# Mutating a nanobody against a HEPN domain-containing protein

The target is a HEPN domain-containing protein from Vibrionaceae.

Target sequence: MTRSEIMKTAWNIAKEAAAKTGYKAKEFFSESLKMAWTMAKQEVKTIKERLVELGGKEYTAHNCNRVYLTLDQFNEITNLGYNLNEYRNKFYADLDDNRIYRKISKNGKSKIYHEFDLASWA

Starting nanobody, numbered sequentially along its chain: QLQLVESGGGLVQAGGSLRLSCTASGSAPFSGWFRQGPGKEREFVAVIFSFSGRTYYVDSVKGRFTISRDNAKNTLYLQMNSLKSEDTAVYYCAALRVVNYRLYDYWGKGTRVTVSS

Structure prediction before any mutation:
């Protein structure tokens, strides 16, 4: 995490706290900066690292930042207990928005469903 | 998904006390209590930063309500003293998490507090 990213994160936290409380963002900045710096110093596995460690397969083509998941991996993360045809149903985590999607393909057409928010993956 | 479960709501006489609890399925560095009274918008009550323990309150509850947190149990508390009829509301636990440098809001289902005269 760069110093610039730390500052941006701190202000985003402060702005969200201001939006919820009606106080000015500057009231929260000192605490928000402490949070952002603490996160930057921690040796914490990223969502990508956790997904790959579980067995997910990275796909880092030109404009995609994804980790593809088997049905078993999807069910382990989400606890949704799906029993679906993996030939027609593909699961992936999009690292740009931290969501898991299910892509269904039939007759050259596809539909994509948002299935899970990775922020919930404790 | 971070799960937030409130408890401790109920019916209480004006001047009485009540303690709300919110159990979380994981840690959150910024959390708080919000409330929605009849015919009103949801409003801020109290928030706490887990690292420093710094707290902020809406003016109408200062000196009467105390927010606290047990980090080992992932449990947030709201001690409500000297309750007034105006405190009647559904009280919501809320938490802000930062995952992969993005901000995520989580809300409980709420617990009902009714203050009778």
């Amino acid at each position: 995490m760069t110093r610039s990213e730390i500052m941006k994160t701190a202000w985003n936290i402060a702005k969200e706290a201001a939006a919820k409380t009606g106080y000015k963002a500057k009231e929260f900045f000192s605490e928000s900066l402490k949070m952002a710096w603490t996160m930057a110093k921690q040796e914490v596995k990223t969502i990508k690292e956790r997904l790959v460690e579980l067995g997910g397969k990275e796909y880092t083509a030109h404009n995609c930042n994804r980790v593809y998941l088997t049905l078993d991996q999807f069910n382990e993360i989400t606890n949704l207990g799906y029993n679906l045809n993996e030939y027609r149903n593909k699961f992936y985590a999009d690292l740009d928005d931290n969501r898991i999607y299910r892509k269904i393909s039939k007759n050259g057409k596809s539909k994509i469903y948002h299935e899970f928010d990775l922020a919930s993956w404790a | 998904q971070l799960q937030l479960v409130e408890s401790g709501g109920g019916l209480v006489q004006a001047g009485g006390s009540l303690r709300l609890s919110c159990t979380a399925s994981g840690s959150a560095p910024f959390s708080g209590w919000f409330r929605q009274g009849p015919g009103k918008e949801r409003e801020f009550v109290a928030v706490i930063f887990s690292f420093s323990g710094r707290t902020y309150y809406v003016d109408s509850v200062k000196g009467r309500f105390t927010i606290s947190r047990d980090n080992a149990k992932n449990t947030l508390y709201l001690q409500m003293n000297s309750l007034k009829s105006e405190d009647t509301a559904v009280y919501y636990c809320a938490a802000l998490r930062v995952v992969n440098y993005r901000l995520y809001d989580y809300w409980g289902k709420g617990t009902r507090v009714t203050v009778s005269s």

Every structure and binding outcome here comes from computational prediction, and none has been measured.

1. Y104L replaces a tyrosine in the nanobody's third binding loop, CDR3, that rests against target Ala119. Predicted affinity is essentially unchanged, so the starting design remains the baseline. Leucine finds no lasting partner on the target, which suggests that the contact with Ala119 is worth little.

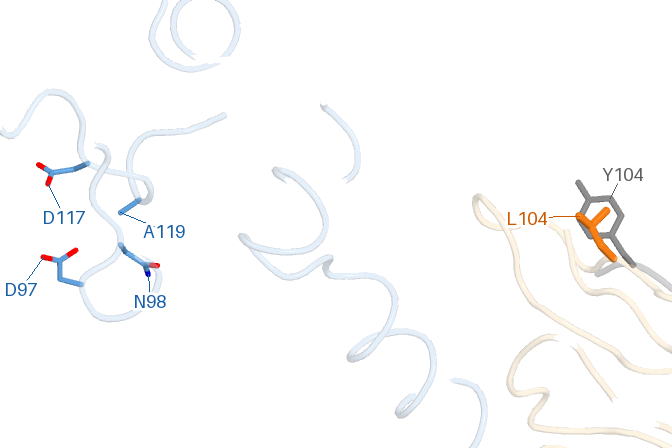
Y104L near target Asp97, Asn98, Asp117 and Ala119, with the old side chain gray, the new one orange and target residues blue. Each close-up shows one of several predicted models, with close polar atoms joined by dashes; some don't hold up in repeat predictions, and the text doesn't count them.

2. Y104F keeps the ring that meets target Ala119 and removes only its hydroxyl. The mutation is predicted to be tolerated, with no gain, and the baseline stays. Phenylalanine also makes no steady contact, another sign that this one is dispensable.

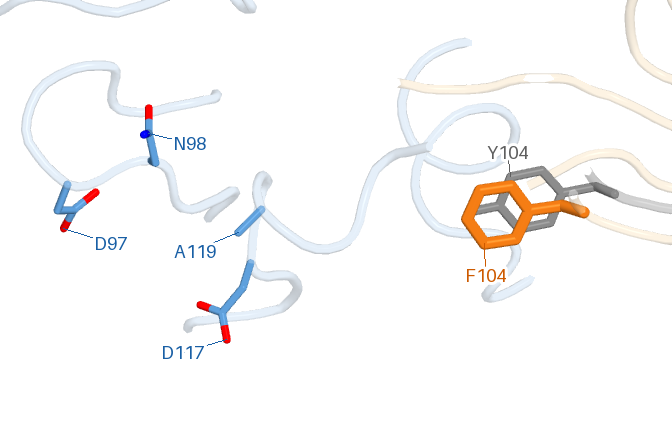
Y104F beside target Asp97, Asn98, Asp117 and Ala119.

3. F49A removes a CDR2 ring that lies against target Phe28, Glu31 and Met35. Predicted affinity rises sharply, and this variant becomes the baseline. Ala49 touches only Glu31, but binder Phe30 now reaches target Phe28 and Glu31, and the backbone of binder Ser50 hydrogen-bonds to Glu31. Binder Val47 loses target Thr21. The bulky ring probably kept its neighbours from settling against this helical surface: a residue can touch the target and still be in the way.

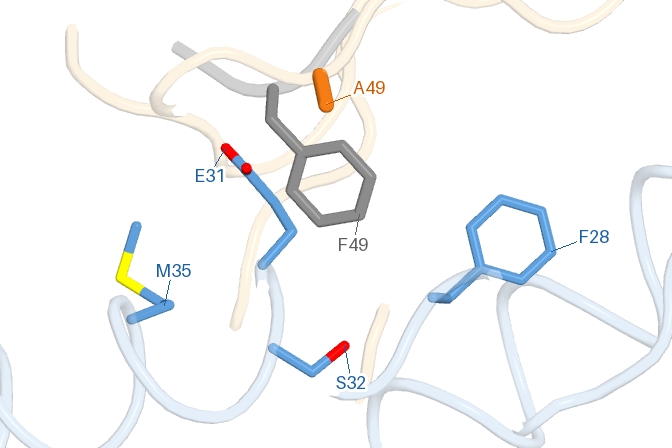
F49A with target Phe28, Glu31, Ser32 and Met35.

4. F30R/R54G alters two loops. In CDR1, Phe30 contacts target Ala17, Phe28 and Glu31, while in CDR2, Arg54 forms a salt bridge with target Glu27 and hydrogen-bonds to its backbone. The variant underperforms severely in silico and is dropped. It has no reliable modelled placement on the target. Putting a charge among hydrophobic groups and deleting a salt bridge could each be costly, but their effects cannot be separated.

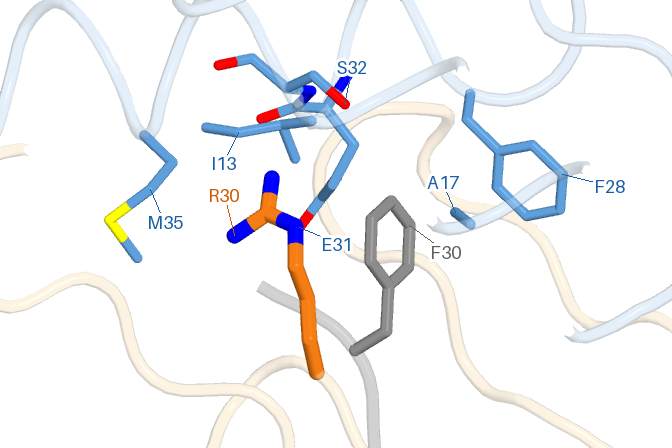
F30R, with the variant laid onto the earlier design's pose, among target Ile13, Ala17, Phe28, Glu31 and Met35.

5. V98W enlarges a CDR3 valine that nestles against target Ile13 and Met39. Predicted affinity falls, so valine stays. Tryptophan keeps Met39 and trades Ile13 for target Thr9, while the nanobody shifts and its Tyr101 loses target Met1 and Met39. The indole is probably too large for this hydrophobic spot.

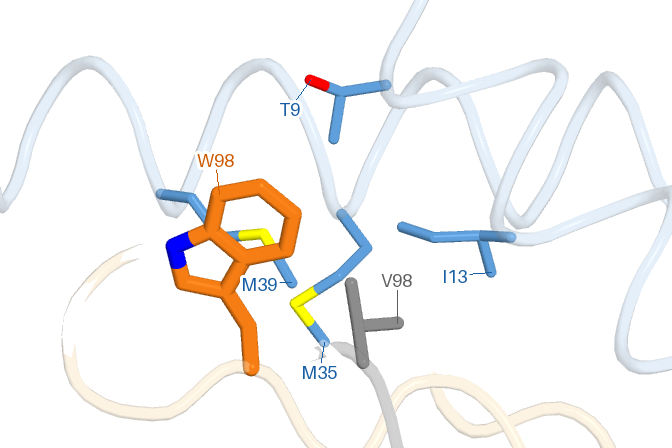
V98W with target Thr9, Ile13, Met35 and Met39.

6. F51R puts a charge in CDR2, where Phe51 lies along target Glu31, Lys34 and Met35 and bonds to Glu31 through its backbone. The mutation is predicted to be damaging and is not kept. Arginine exchanges those contacts for a hydrogen bond to target Thr38. Despite some new contacts elsewhere, binder Ser50 and Ser52 lose their backbone bonds to Glu31. The phenyl ring seems to hold the loop where those bonds can form.

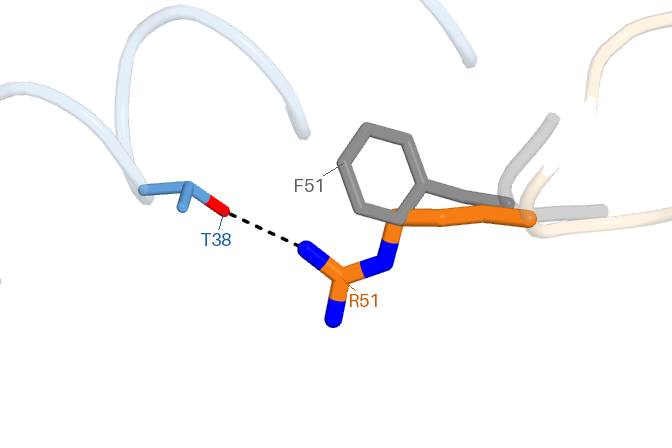
F51R and target Thr38, with the old binder laid onto the new pose.

7. R102L swaps a CDR3 arginine, salt-bridged to target Glu16, for a hydrophobic residue. The variant outperforms the baseline in silico and takes its place. Leu102 settles against target Ile47 and Asn98. Nearby, binder Asn100 gains contact with Ile47 and hydrogen bonds to target Arg50 and the backbone of target Lys45. Salt bridges compete with water, so this new arrangement may be worth more than the lost charge pair.

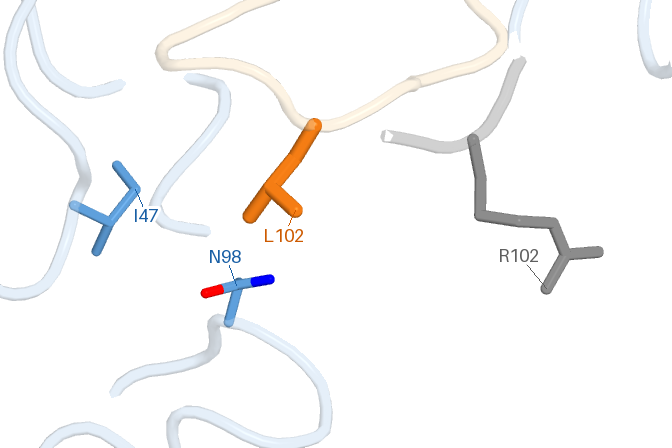
R102L with target Ile47 and Asn98, the old binder laid onto the new pose.

8. S50G strips the side chain from a CDR2 serine whose backbone bonds to target Glu31. Predicted affinity falls, and serine is retained. Glycine makes the same bond, but binder Arg54 loses its hydrogen bond to the backbone of target Glu27. The added flexibility of glycine may loosen the loop.

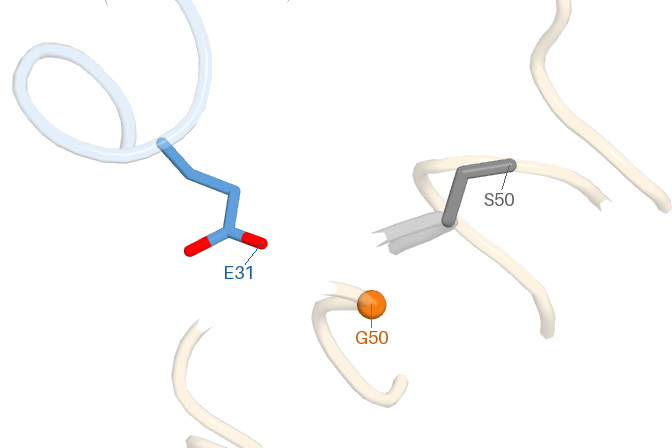
S50G next to target Glu31.

9. Y101F removes a hydroxyl from CDR3. Tyr101 touches target Met1, Thr9, Met39, Val44, Lys45 and Thr46, with hydrogen bonds to the target backbone at Met39, Ala40 and Val44. This variant underperforms in silico and is set aside. Phenylalanine keeps only Met1, Thr9 and Met39, and binder Asn100 loses its bonds to target Lys45 and Arg50. In this pose, the hydroxyl appears to anchor the surrounding loop.

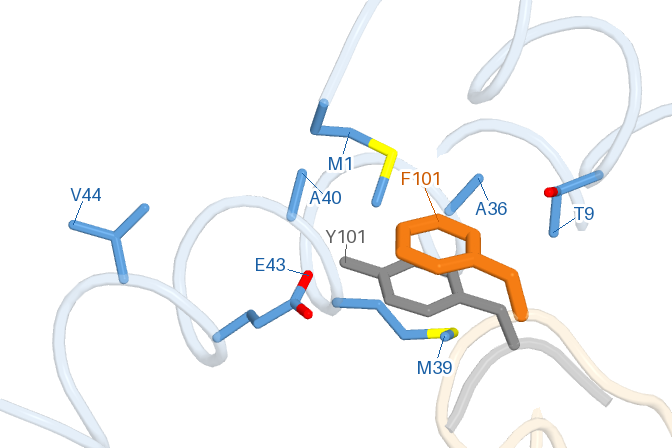
Y101F among target Met1, Thr9, Met39, Ala40 and Val44.

10. F51W places a larger aromatic where Phe51 meets target Glu31, Lys34 and Met35. The change is predicted to be damaging, so phenylalanine stays. Tryptophan touches the same residues and preserves the backbone bond to Glu31, so the contacts do not explain the loss.

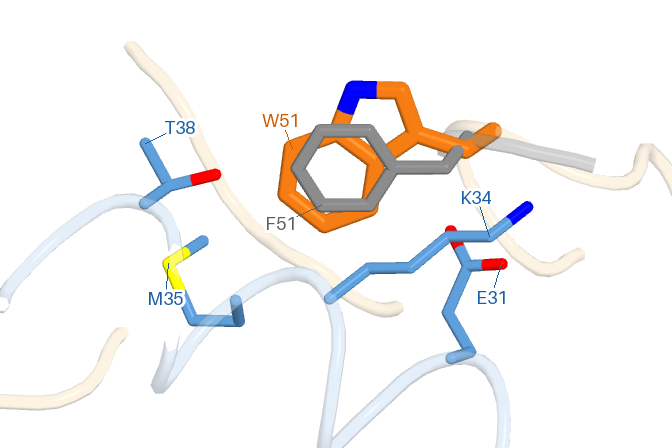
F51W with target Glu31, Lys34, Met35 and Thr38.

11. S52H/Y56K changes CDR2 and the strand after it. Ser52 bonds to target Glu31 through both backbone and side chain, while Tyr56 leans on target Tyr23 and Phe28 and bonds to the backbone of target Glu27. Predicted affinity falls steeply, and the baseline stands. No dependable pose emerges. Histidine may crowd Glu31, and lysine may be a poor partner for the aromatic patch, but neither mutation is tested alone.

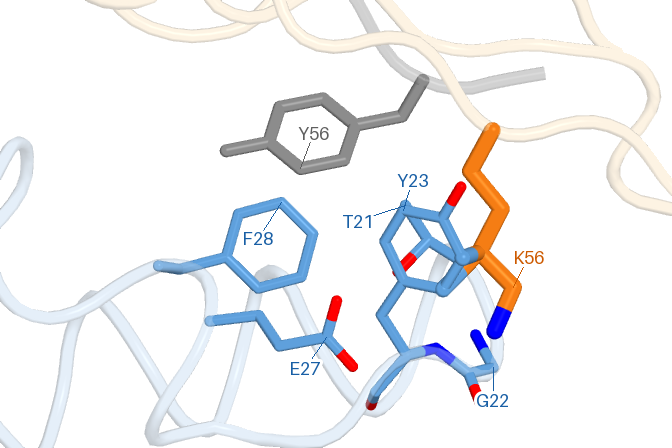
Y56K near target Thr21, Tyr23, Glu27 and Phe28.

12. F30Y/L96Y introduces two tyrosines. Binder Phe30 currently touches target Ile13, Ala17, Phe28 and Glu31, and Leu96 in CDR3 touches target Glu16. The pair is predicted to be highly damaging and is discarded. Tyr30 leaves Ile13 and Ala17 for target Met35 and a hydrogen bond to target Ser32, while Tyr96 moves to target Lys20. Binder Asn100 and Tyr101 also lose bonds to the target backbone at Lys45 and Met39. Extra bulk at either site could be disturbing the fit.

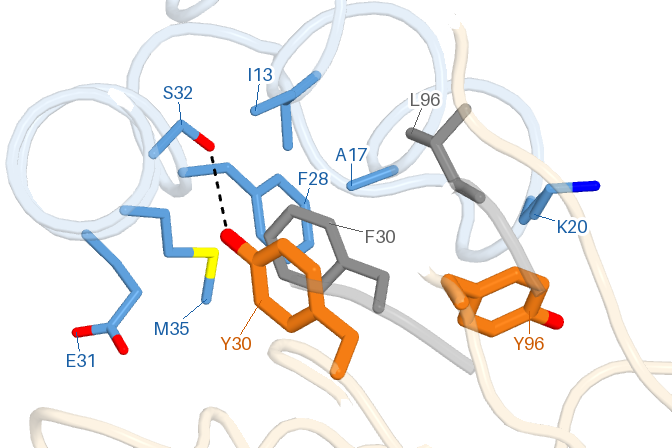
F30Y/L96Y with target Ile13, Ala17, Lys20, Phe28, Glu31, Ser32 and Met35.

13. A28N adds a polar amide in CDR1, where alanine only grazes target Met35. The variant underperforms in silico, so alanine remains. Asparagine is just as peripheral, yet binder Asn100 loses its bonds to target Lys45 and Arg50, and binder Tyr101 its bond to target Ala40. The effect may be indirect, as the local contacts offer no explanation.

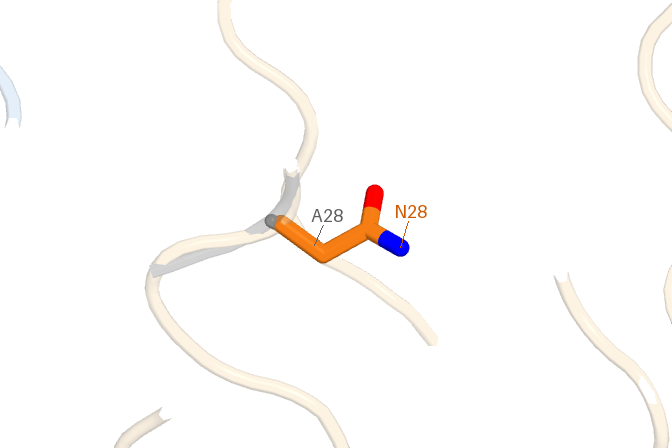
A28N, with no target residue close enough to be drawn.

14. Y101M substitutes a flexible chain for the tyrosine that reaches from target Met1 and Thr9 to the backbone of target Met39, Ala40 and Val44. Predicted affinity falls, and tyrosine is kept. The new methionine touches only Met1. Binder Asn100 again loses its bonds to target Lys45 and Arg50, and binder Leu102 leaves target Asn98. Hydrophobic character alone seems unable to replace the ring and its hydroxyl.

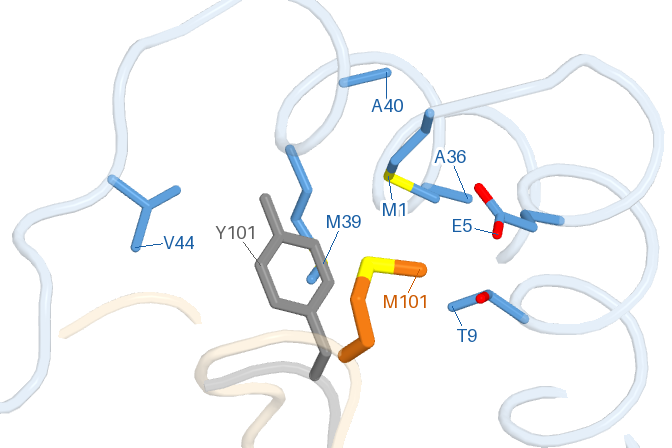
Y101M among target Met1, Thr9, Met39, Ala40 and Val44.

15. Y104W enlarges the CDR3 ring that rests on target Ala119. This mutation is predicted to be damaging and is not carried forward. Tryptophan still touches Ala119, but binder Asn100 loses its bonds to target Lys45 and Arg50, and binder Tyr101 its bond to target Ala40. Accommodating the indole may disturb more valuable parts of the loop.

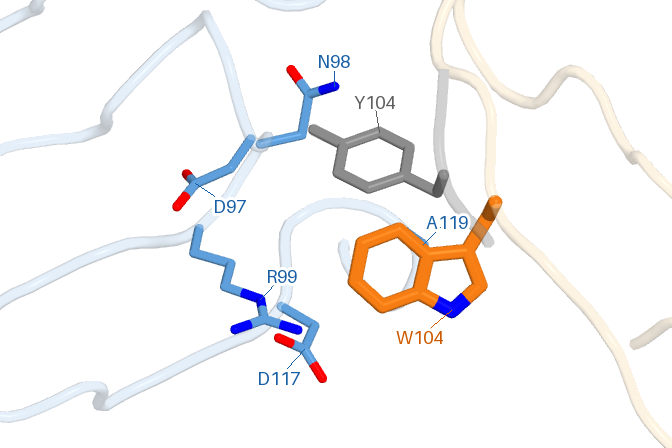
Y104W beside target Asp97, Asn98, Arg99, Asp117 and Ala119.

16. P29L/Y104S replaces a CDR1 proline touching target Ile13 and Met35 and shrinks the tyrosine on target Ala119. Predicted affinity rises, making this the baseline. Leu29 contacts target Glu31 and Met35, while Ser104 has no stable partner. Binder Leu103 gains target Ala17 and bonds through its backbone to target Glu16, binder Leu96 moves from Glu16 to target Lys20, and binder Phe30 releases Ile13 and Ala17. Removing a rigid proline and a bulky ring may let the loops reseat, though neither mutation can take the credit alone.

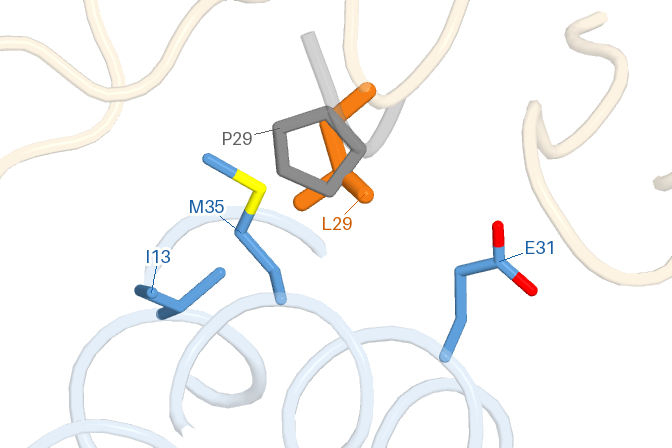
P29L with target Ile13, Glu31 and Met35.

17. Y101R puts a charge in place of the CDR3 tyrosine, which in this baseline touches just target Met1 and Met39. The variant underperforms in silico and is not adopted. Arginine reaches both methionines, but the nanobody shifts. Its Leu96 loses target Lys20, and its Leu103 gives up target Ala17 and the bond to target Glu16 while gaining target Ile13. A charged, flexible chain probably suits these methionines less well than tyrosine does.

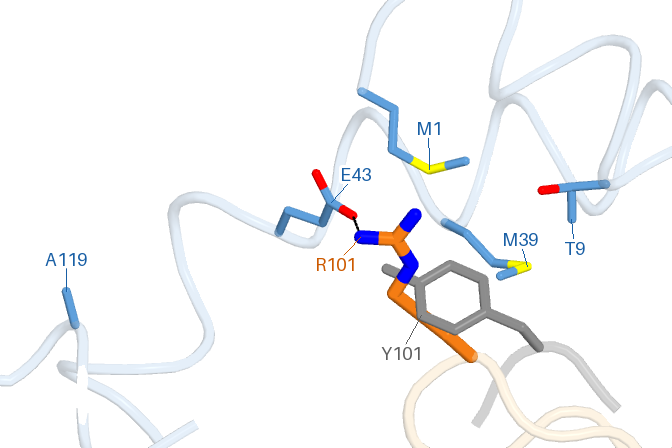
Y101R with target Met1, Thr9, Met39, Glu43 and Ala119.

The best design overall is P29L/F49A/R102L/Y104S, which far outperforms the starting nanobody in silico and has a confidently predicted interface.

Final sequence: QLQLVESGGGLVQAGGSLRLSCTASGSALFSGWFRQGPGKEREFVAVIASFSGRTYYVDSVKGRFTISRDNAKNTLYLQMNSLKSEDTAVYYCAALRVVNYLLSDYWGKGTRVTVSS

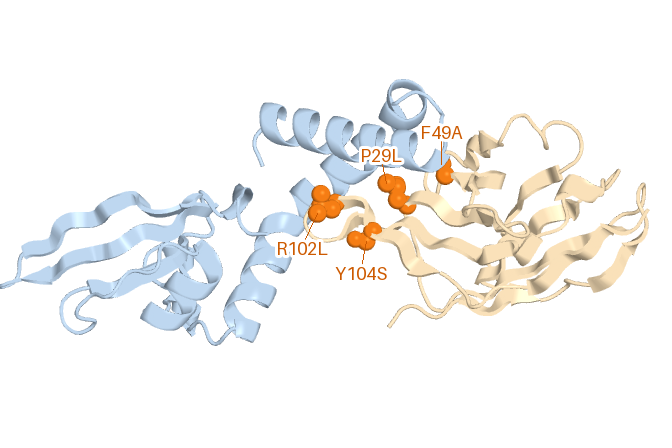
The whole final complex, with the target pale blue, the binder pale orange and the side chains that differ from the start as orange spheres.

The predictions favor a binder that fits closely around target Glu31. That means a small residue at binder position 49, with Ser50, Phe51 and Ser52 presenting their backbones to the glutamate, and Leu29 and Phe30 covering it along with target Met35 and Phe28. Alongside, binder Arg54 pairs with target Glu27, and the aromatic binder residues Phe44 and Tyr56 meet target Tyr23.

In CDR3, the predictions favor moderately sized hydrophobic residues: Val98 against target Ile13, Met35 and Met39, and Leu96 and Leu103 along the target helix bearing Glu16, Ala17 and Lys20. Binder Asp105 adds a salt bridge to that lysine, and tyrosine is the preferred residue tried at binder position 101, beside target Met1 and Met39. Leucine is favored over arginine at binder position 102, although it has no steady contact in the final model, and position 104 need not touch the target.

The changes to avoid, by these predictions, are tryptophan at binder positions 51, 98 or 104, arginine at 51 or 101, glycine at 50 and asparagine at 28. The largest predicted losses come from F30R/R54G, S52H/Y56K and F30Y/L96Y, so those positions deserve caution, even though the share of each mutation is unknown.